The target is UTP--glucose-1-phosphate uridylyltransferase from Pentapetalae.

Target sequence: MPPVLDNVFGVSVPESRFLPLDATSDLLLLQSDLYTCREGVLTRNPARTNPLNPVIDLGPEFEKFGDFQSRFRSIPSIIELDSLMVRGDVWFGANITLKGQVTIAAKPGLKLEISDGVTIENKV

Starting minibinder: SKISDEKLKKIMIEIVTKLLIFIEENGGKISKKDIEKIYEEELKKNKIKEFEEEKGKREKTKEVKKLISLFIQVAKNKPSKYIKEIFKFFNLSN

The two are predicted to dock like this:
């Protein structure tokens, strides 16, 4: 079982960084507002004060990169996110903001659509 | 420059995403030619000039040098079955 905290060693500014791309949760982090770019260098977004990456667990419906990409109209803002757990058939709209510890669970066999523009904060 | 750093990041992310989806759809396989095609199509789509003349020599443009730098930073992660081929392509392009 790969350790959940692999990113603890490699993500901080100005420290060395690792950005694995083995799972769709890794791609979510790369696509998100955690990173910005200056002069060809990928750097941590200074708006995020927490040096740790959020812990992301998207579940099996997001396991394939194609499925992951289709289920987000846009990647949510996660600069204030601590953790995200997604379970079930969940589809994200545009311009969503996630803050704190967030769990989003669709009932088995039902589709859950997260509306454009919503902010979800500390929902367990 | 003509293309902002944030735009270059978005282009890099689009290419990485397309490469990962391609690998997934093709049984975990990707060739150098496949990577080249996806990369070149995205450069063309975004009107990024790959080469320019500098002191009478063909040099990669500043935009392409920045893109390659971004790819290398992403590819420095621990090896996976997919990242090695992407890293090889961009390492050879340096």
């Amino acid at each position: 079982m790969p350790p959940v905290l692999d990113n603890v060693f490699g993500v901080s500014v100005p420290e060395s960084r690792f950005l694995p791309l083995d799972a769709t949760s890794d791609l979510l982090l790369l696509q998100s507002d955690l990173y910005t770019c200056r002069e060809g260098v990928l750097t941590r977004n200074p708006a995020r004060t927490n040096p740790l990456n959020p812990v992301i667990d998207l579940g099996p419906e997001f396991e394939k990169f194609g499925d992951f990409q289709s289920r987000f109209r846009s990647i949510p803002s996660i600069i204030e996110l601590d953790s995200l757990m997604v379970r079930g058939d969940v589809w994200f709209g545009a311009n969503i903001t996630l803050k704190g510890q967030v769990t989003i669970a669709a009932k088995p066999g039902l589709k859950l659509e997260i509306s454009d523009g919503v902010t979800i904060e500390n929902k367990v | 420059s003509k293309i902002s750093d944030e735009k270059l990041k978005k282009i890099m992310i689009e290419i990485v995403t397309k490469l990962l989806i391609f690998i997934e759809e093709n049984g975990g396989k990707i060739s150098k030619k496949d990577i080249e095609k996806i990369y070149e199509e995205e450069l063309k789509k975004n009107k990024i000039k790959e080469f320019e003349e500098e002191k009478g020599k063909r040099e990669k443009t500043k935009e392409v040098k920045k893109l390659i730098s971004l790819f290398i930073q992403v590819a420095k992660n621990k090896p996976s079955k997919y990242i090695k081929e992407i890293f090889k392509f961009f390492n050879l392009s340096n």

All structures and binding changes here were computed rather than measured, and reflect how a structure prediction model judged each variant's interface.

The first step made four binder mutations: L70→M, N77→D, P79→K and S93→N. The modelled interface improved, and this variant became the parent sequence. M70, in helix 3, covered the target's C37, G40 and L42 just as leucine had, while a shifted pose brought binder M12 against L42. D77 sat near the target's like-charged D22, and positions 79 and 93 made no lasting contact. Flexible methionine may fit better, but the contacts single out no cause.

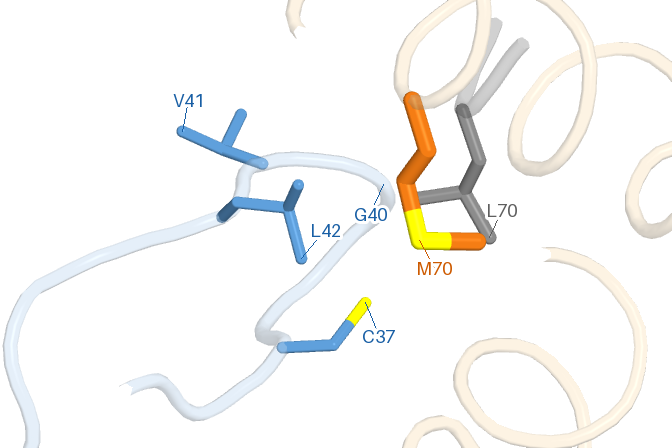
L70→M, with the old side chain gray, the new one orange, and target residues C37, G40, V41 and L42 blue. Throughout, dashed lines are the polar contacts of just the one model drawn; some don't hold up in repeat predictions, and the text doesn't count them.

Next came V16→N, L20→I, K62→F and I83→V, which together were expected to hurt badly. In helix 1, L20 had rested against the target's L21, L27 and F65, whereas isoleucine only grazed L21. Shortening binder residue 83 removed its contact with L21, polar N16 pressed against that leucine, and position 62 stayed clear. Poorer coverage of this hydrophobic patch is a plausible cause.

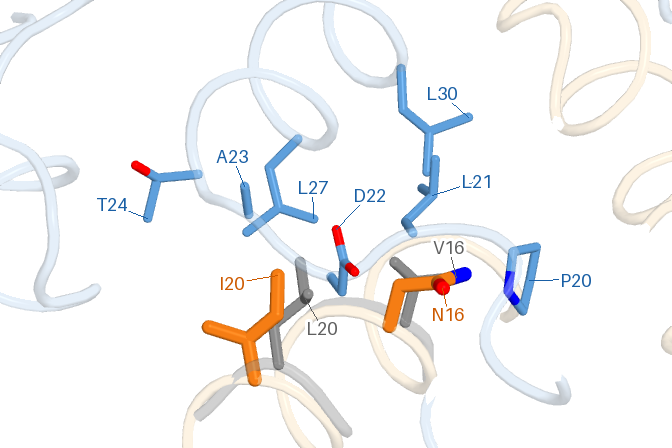
L20→I and V16→N, with target residues including L21, L27 and L30.

With D5→N, K62→H, K66→R and M70→Y, the modelled interface deteriorated sharply. Arginine kept the charge of K66 but lost its salt bridge to target E39, and tyrosine left the patch that M70 had covered. N5 retained only target C37, while H62 made no contact. Binder S69 and Q73 also lost their hydrogen bonds to the target backbone, suggesting that helix 3 had been unseated.

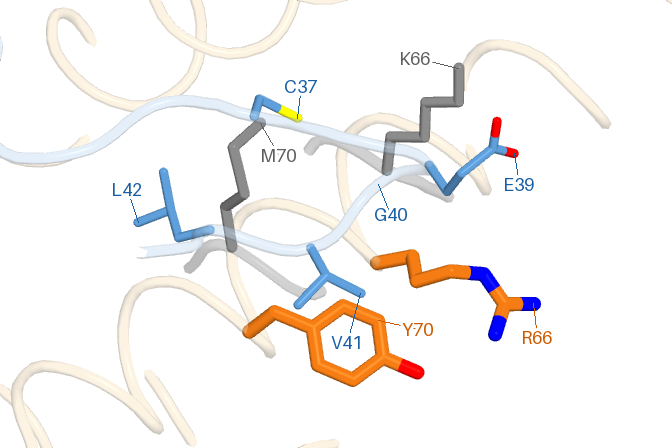
M70→Y and K66→R, with target C37, E39, G40, V41 and L42.

I23→G, A75→F, K78→A and E85→K gave what was expected to be a stronger binder, and it became the new parent sequence. F75 reached target L21, which alanine had not, and A78 brushed target P20, L21 and D22. Binder K79 and S80 gained backbone hydrogen bonds to D22, and D77 no longer sat near that like charge. Positions 23 and 85 stayed off the interface. A closer fit along this target loop probably helped, though no mutation was tested alone.

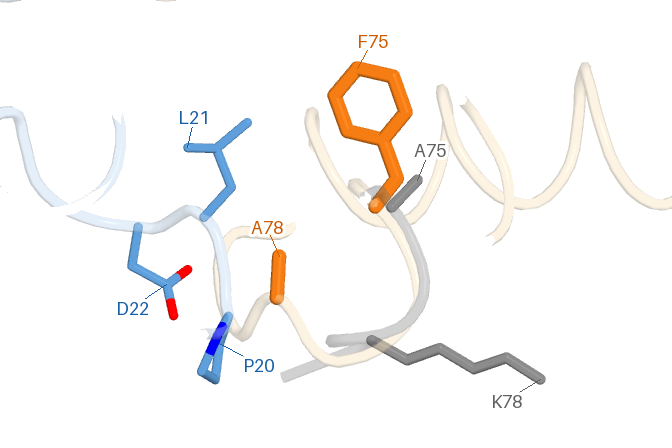
K78→A and A75→F, with target P20, L21 and D22.

The variant carrying M12→W, S69→Y, M70→S and F75→W was much less likely to bind, by the model. Small, polar S70 hydrogen-bonded to the backbone of target L42 but gave up C37 and G40. Y69 traded a hydrogen bond with target G40 for contact with V41, and W75 lost target L21. W12 added contact with target L30, apparently too little to offset the losses along helix 3.

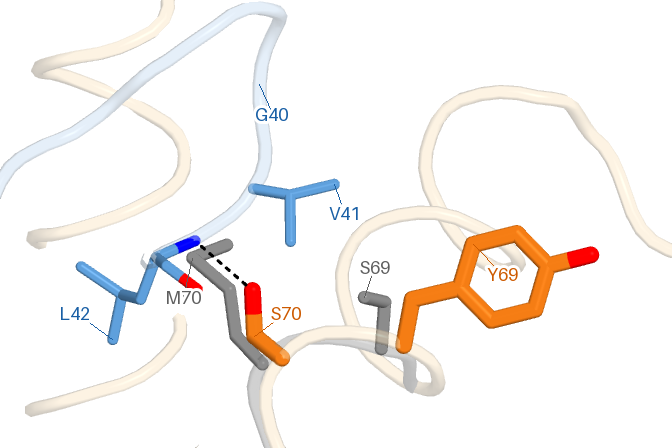
M70→S and S69→Y, with target G40, V41 and L42.

K9→M, I21→M, M70→R and I83→W followed, and were expected to hurt considerably. K9, in helix 1, had donated hydrogen bonds to the backbone of target S32 and Y35, which methionine's side chain cannot do. R70 put a charge on a largely nonpolar patch and lost target L42. These changes seem likelier causes than M21, which kept isoleucine's partners, or W83, which gained a hydrogen bond to target L21's backbone.

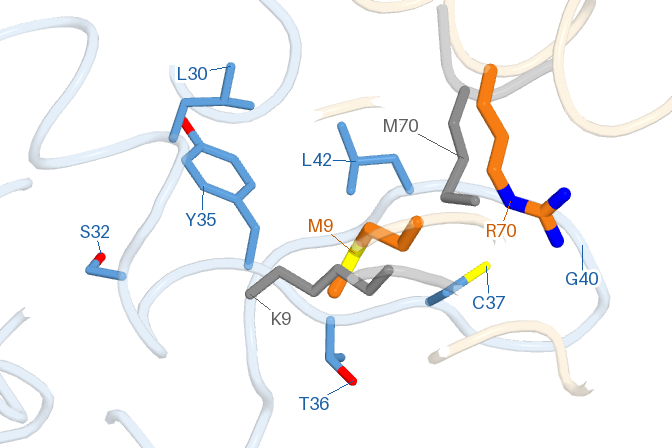
K9→M and M70→R, with target residues including S32, Y35, C37 and L42.

After L20→V, V74→L, D77→W and K79→H, the modelled interface was far poorer. The shorter V20 kept target F65 but lost L21 and L27, while L74 held its neighbours. In the parent sequence, loop residue D77 formed a salt bridge with target R17. Tryptophan found new contacts in a shifted pose but could not pair charges, and the loop's backbone hydrogen bonds to target D22 disappeared. Added bulk seemingly did not compensate.

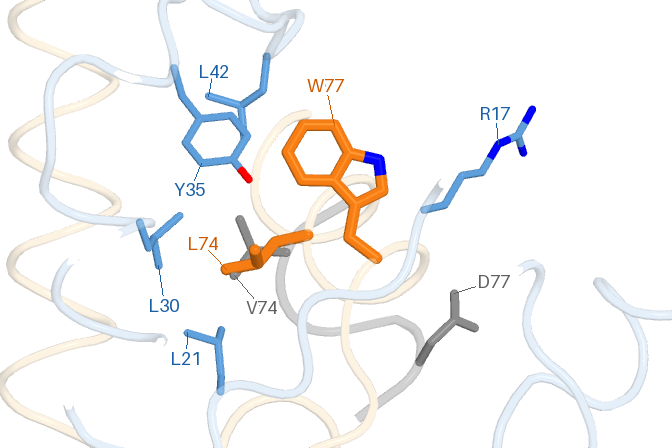
D77→W and V74→L, with target R17, L21, L30, Y35 and L42.

Combining K9→G, V16→L, Q73→A and A78→I was expected to give a much weaker binder. Glycine and alanine removed side chains that had hydrogen-bonded to the target backbone, K9 at S32 and Y35, and Q73 at L42. L16 remained peripheral, and I78 met target L19. The pose moved, perhaps because those directional bonds had helped align the helices.

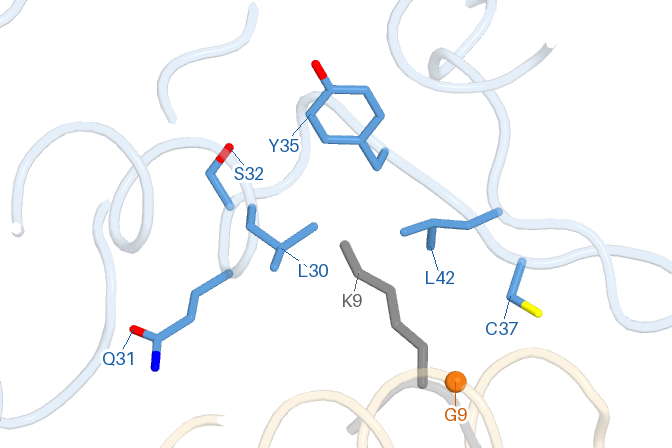
K9→G, with target residues including S32, Y35, C37 and L42.

The next step introduced I21→M, E24→Q, F75→W and D77→F, and the modelled interface deteriorated markedly. M21 lost target Q69, and Q24 bonded to the backbone of target E63 and F65 instead of F65 and G66. Neither new aromatic residue settled on the target, so F75's contact with L21 and D77's salt bridge to R17 went unreplaced, which may explain much of the decline.

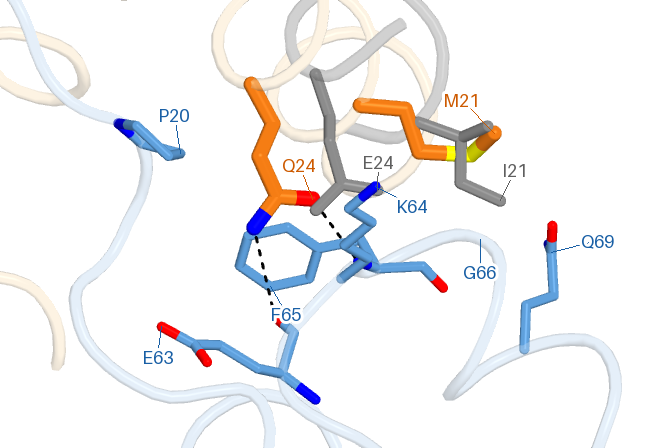
E24→Q and I21→M, with target residues including E63, F65, G66 and Q69.

By the model, K9→V, I21→Q, S69→N and A78→R made binding far less likely. V9 still touched target C37 and L42 but lacked lysine's hydrogen bonds. I21 had lain across target F65, G66 and Q69, whereas glutamine kept only F65. N69 preserved the bond to target G40, and R78 gained one to target L19, so the damage more plausibly came from helix 1.

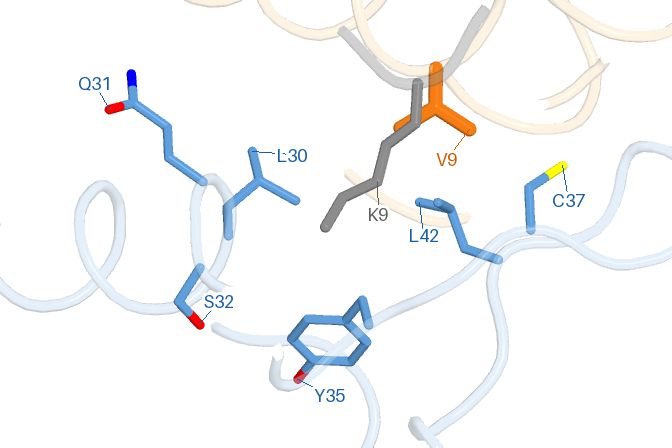
K9→V, with target residues including S32, Y35, C37 and L42.

D5→P, K9→E, I13→L and E24→T were expected to hurt severely. The model could not place this binder reliably, leaving no new contacts to interpret. All four positions had engaged the target from helix 1. Reversing the charge at 9 would be expected to break its bonds to backbone carbonyls, and threonine may be too short to replace E24 at target F65 and G66.

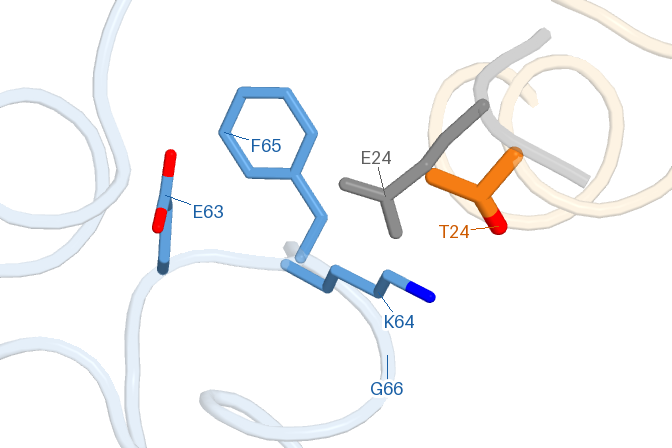
E24→T laid onto the parent sequence's pose, with target E63, K64, F65 and G66.

Another step paired I13→V and I21→E with F51→K and K79→G, and the modelled interface deteriorated. The smaller V13 kept target Q31 but lost L30, while charged E21 held only target F65. G79 let go of target D22, as did the backbone of binder S80. Position 51 made no contact either way, so thinner packing and a looser loop are reasonable explanations.

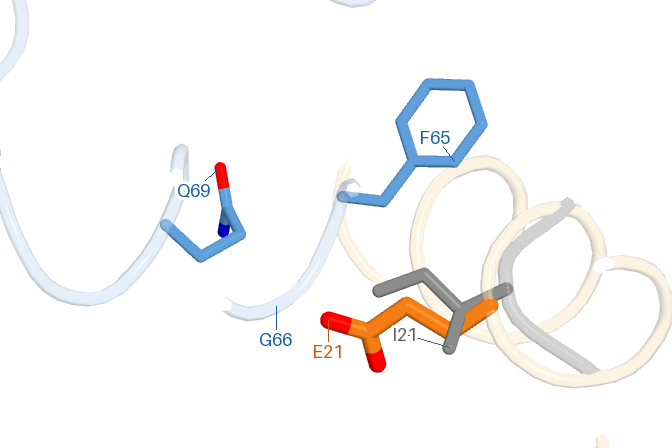
I21→E, with target F65, G66 and Q69.

The mutations S31→D, V74→L, D77→N and A78→K were expected to weaken binding greatly. L74 kept target L30 but exchanged L21 for L42 as the pose shifted. Neutral N77 stayed against target P20 without the salt bridge to R17, and neither D31 nor K78 engaged the target. The binder loop also lost its backbone bonds to target D22, again suggesting that its placement mattered.

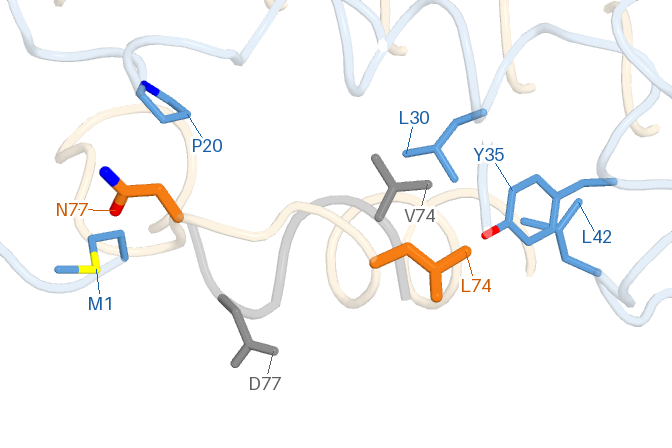
V74→L and D77→N, with target residues including P20, L30 and L42.

E24→P, Q73→V, F75→Q and S80→V left the design much less likely to bind, by the model. Proline, which tends to disrupt helices, gave up E24's bonds to target F65 and G66 and lay against L19 in an altered pose. V73 touched target L42 without hydrogen bonding, and Q75 lost target L21. New contacts from V80 around target D22 apparently could not make up the difference.

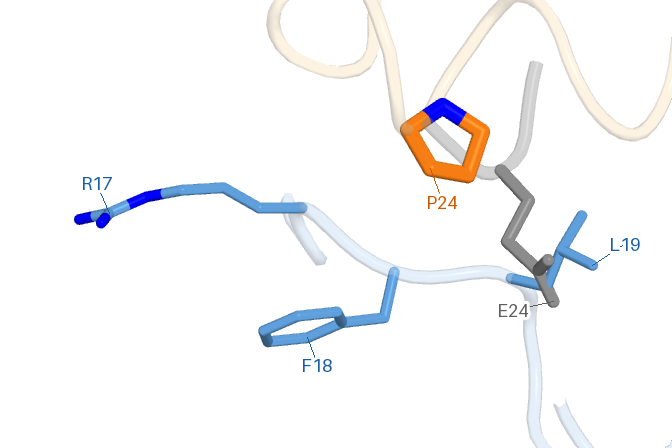
E24→P, with target R17, F18 and L19.

With I13→L, V16→T, M70→F and K79→R, the modelled interface worsened substantially. L13 and F70 kept their predecessors' target partners, while T16 and R79 fell out of contact and binder K9 lost its bond to target S32. These modest changes do not fully explain so large a drop, though a rigid ring at 70 may fit less well than methionine.

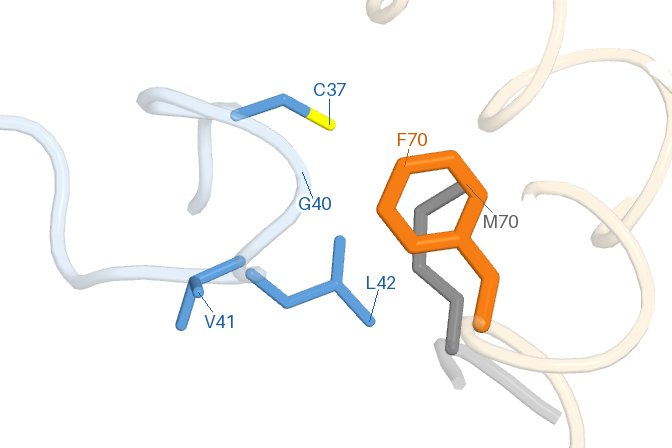
M70→F, with target C37, G40, V41 and L42.

D5→E, I21→T, K79→H and Y82→Q were expected to yield a weaker binder. E5 preserved aspartate's hold on target C37, R38 and the E39 backbone, and H79 still bonded to target D22. However, T21 only skimmed target F65 and G66, Q82 lost a light touch on F65, and binder K66 lost its salt bridge. Reduced coverage of F65 may have contributed.

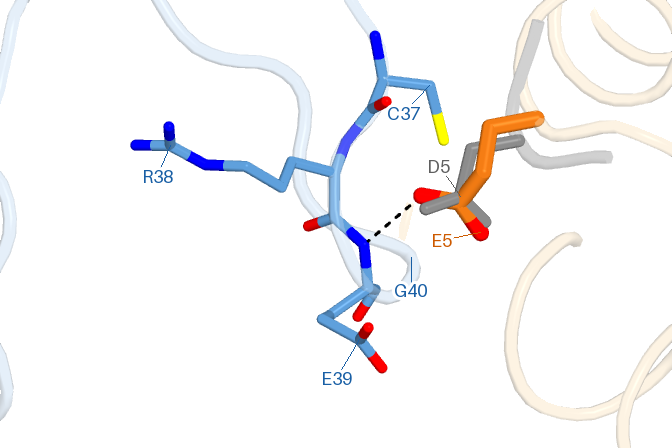
D5→E, with target C37, R38, E39 and G40.

The best design overall came from the fourth step and was expected to be a much stronger binder than the start. It carried L70→M, N77→D, P79→K and S93→N, plus I23→G, A75→F, K78→A and E85→K. No other mutations were kept.

Final sequence: SKISDEKLKKIMIEIVTKLLIFGEENGGKISKKDIEKIYEEELKKNKIKEFEEEKGKREKTKEVKKLISMFIQVFKDAKSKYIKKIFKFFNLNN

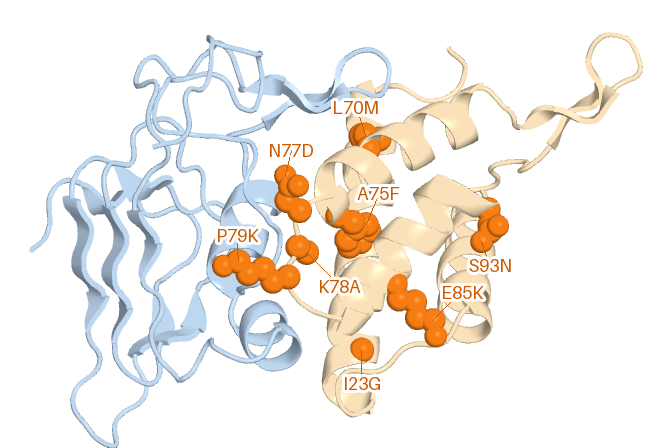
The final complex, with the target pale blue, the binder pale orange, and side chains that differ from the start as orange spheres.

Because mutations always came in groups, the preferences at single positions are inferences. The predictions favored medium-sized hydrophobic side chains at the centre of the interface: binder I13 against target L30, L20 against L21, L27 and F65, I21 against F65, V74 against L21 and L30, and M70 against C37 and L42. Phenylalanine at binder position 75 added cover for target L21.

Around that centre, they favored polar side chains able to reach the target's backbone: binder K9 to S32 and Y35, E24 to F65 and G66, S69 to G40, and Q73 to L42. The preferred design also paired binder K66 with target E39 and binder D77 with target R17, and held the backbone of residues 79 and 80 against target D22. By the model, the changes to avoid were replacing K9, shortening L20, making position 21 polar, removing the charge at 77, enlarging F75 to tryptophan, and putting an aromatic, charged or very small residue at 70.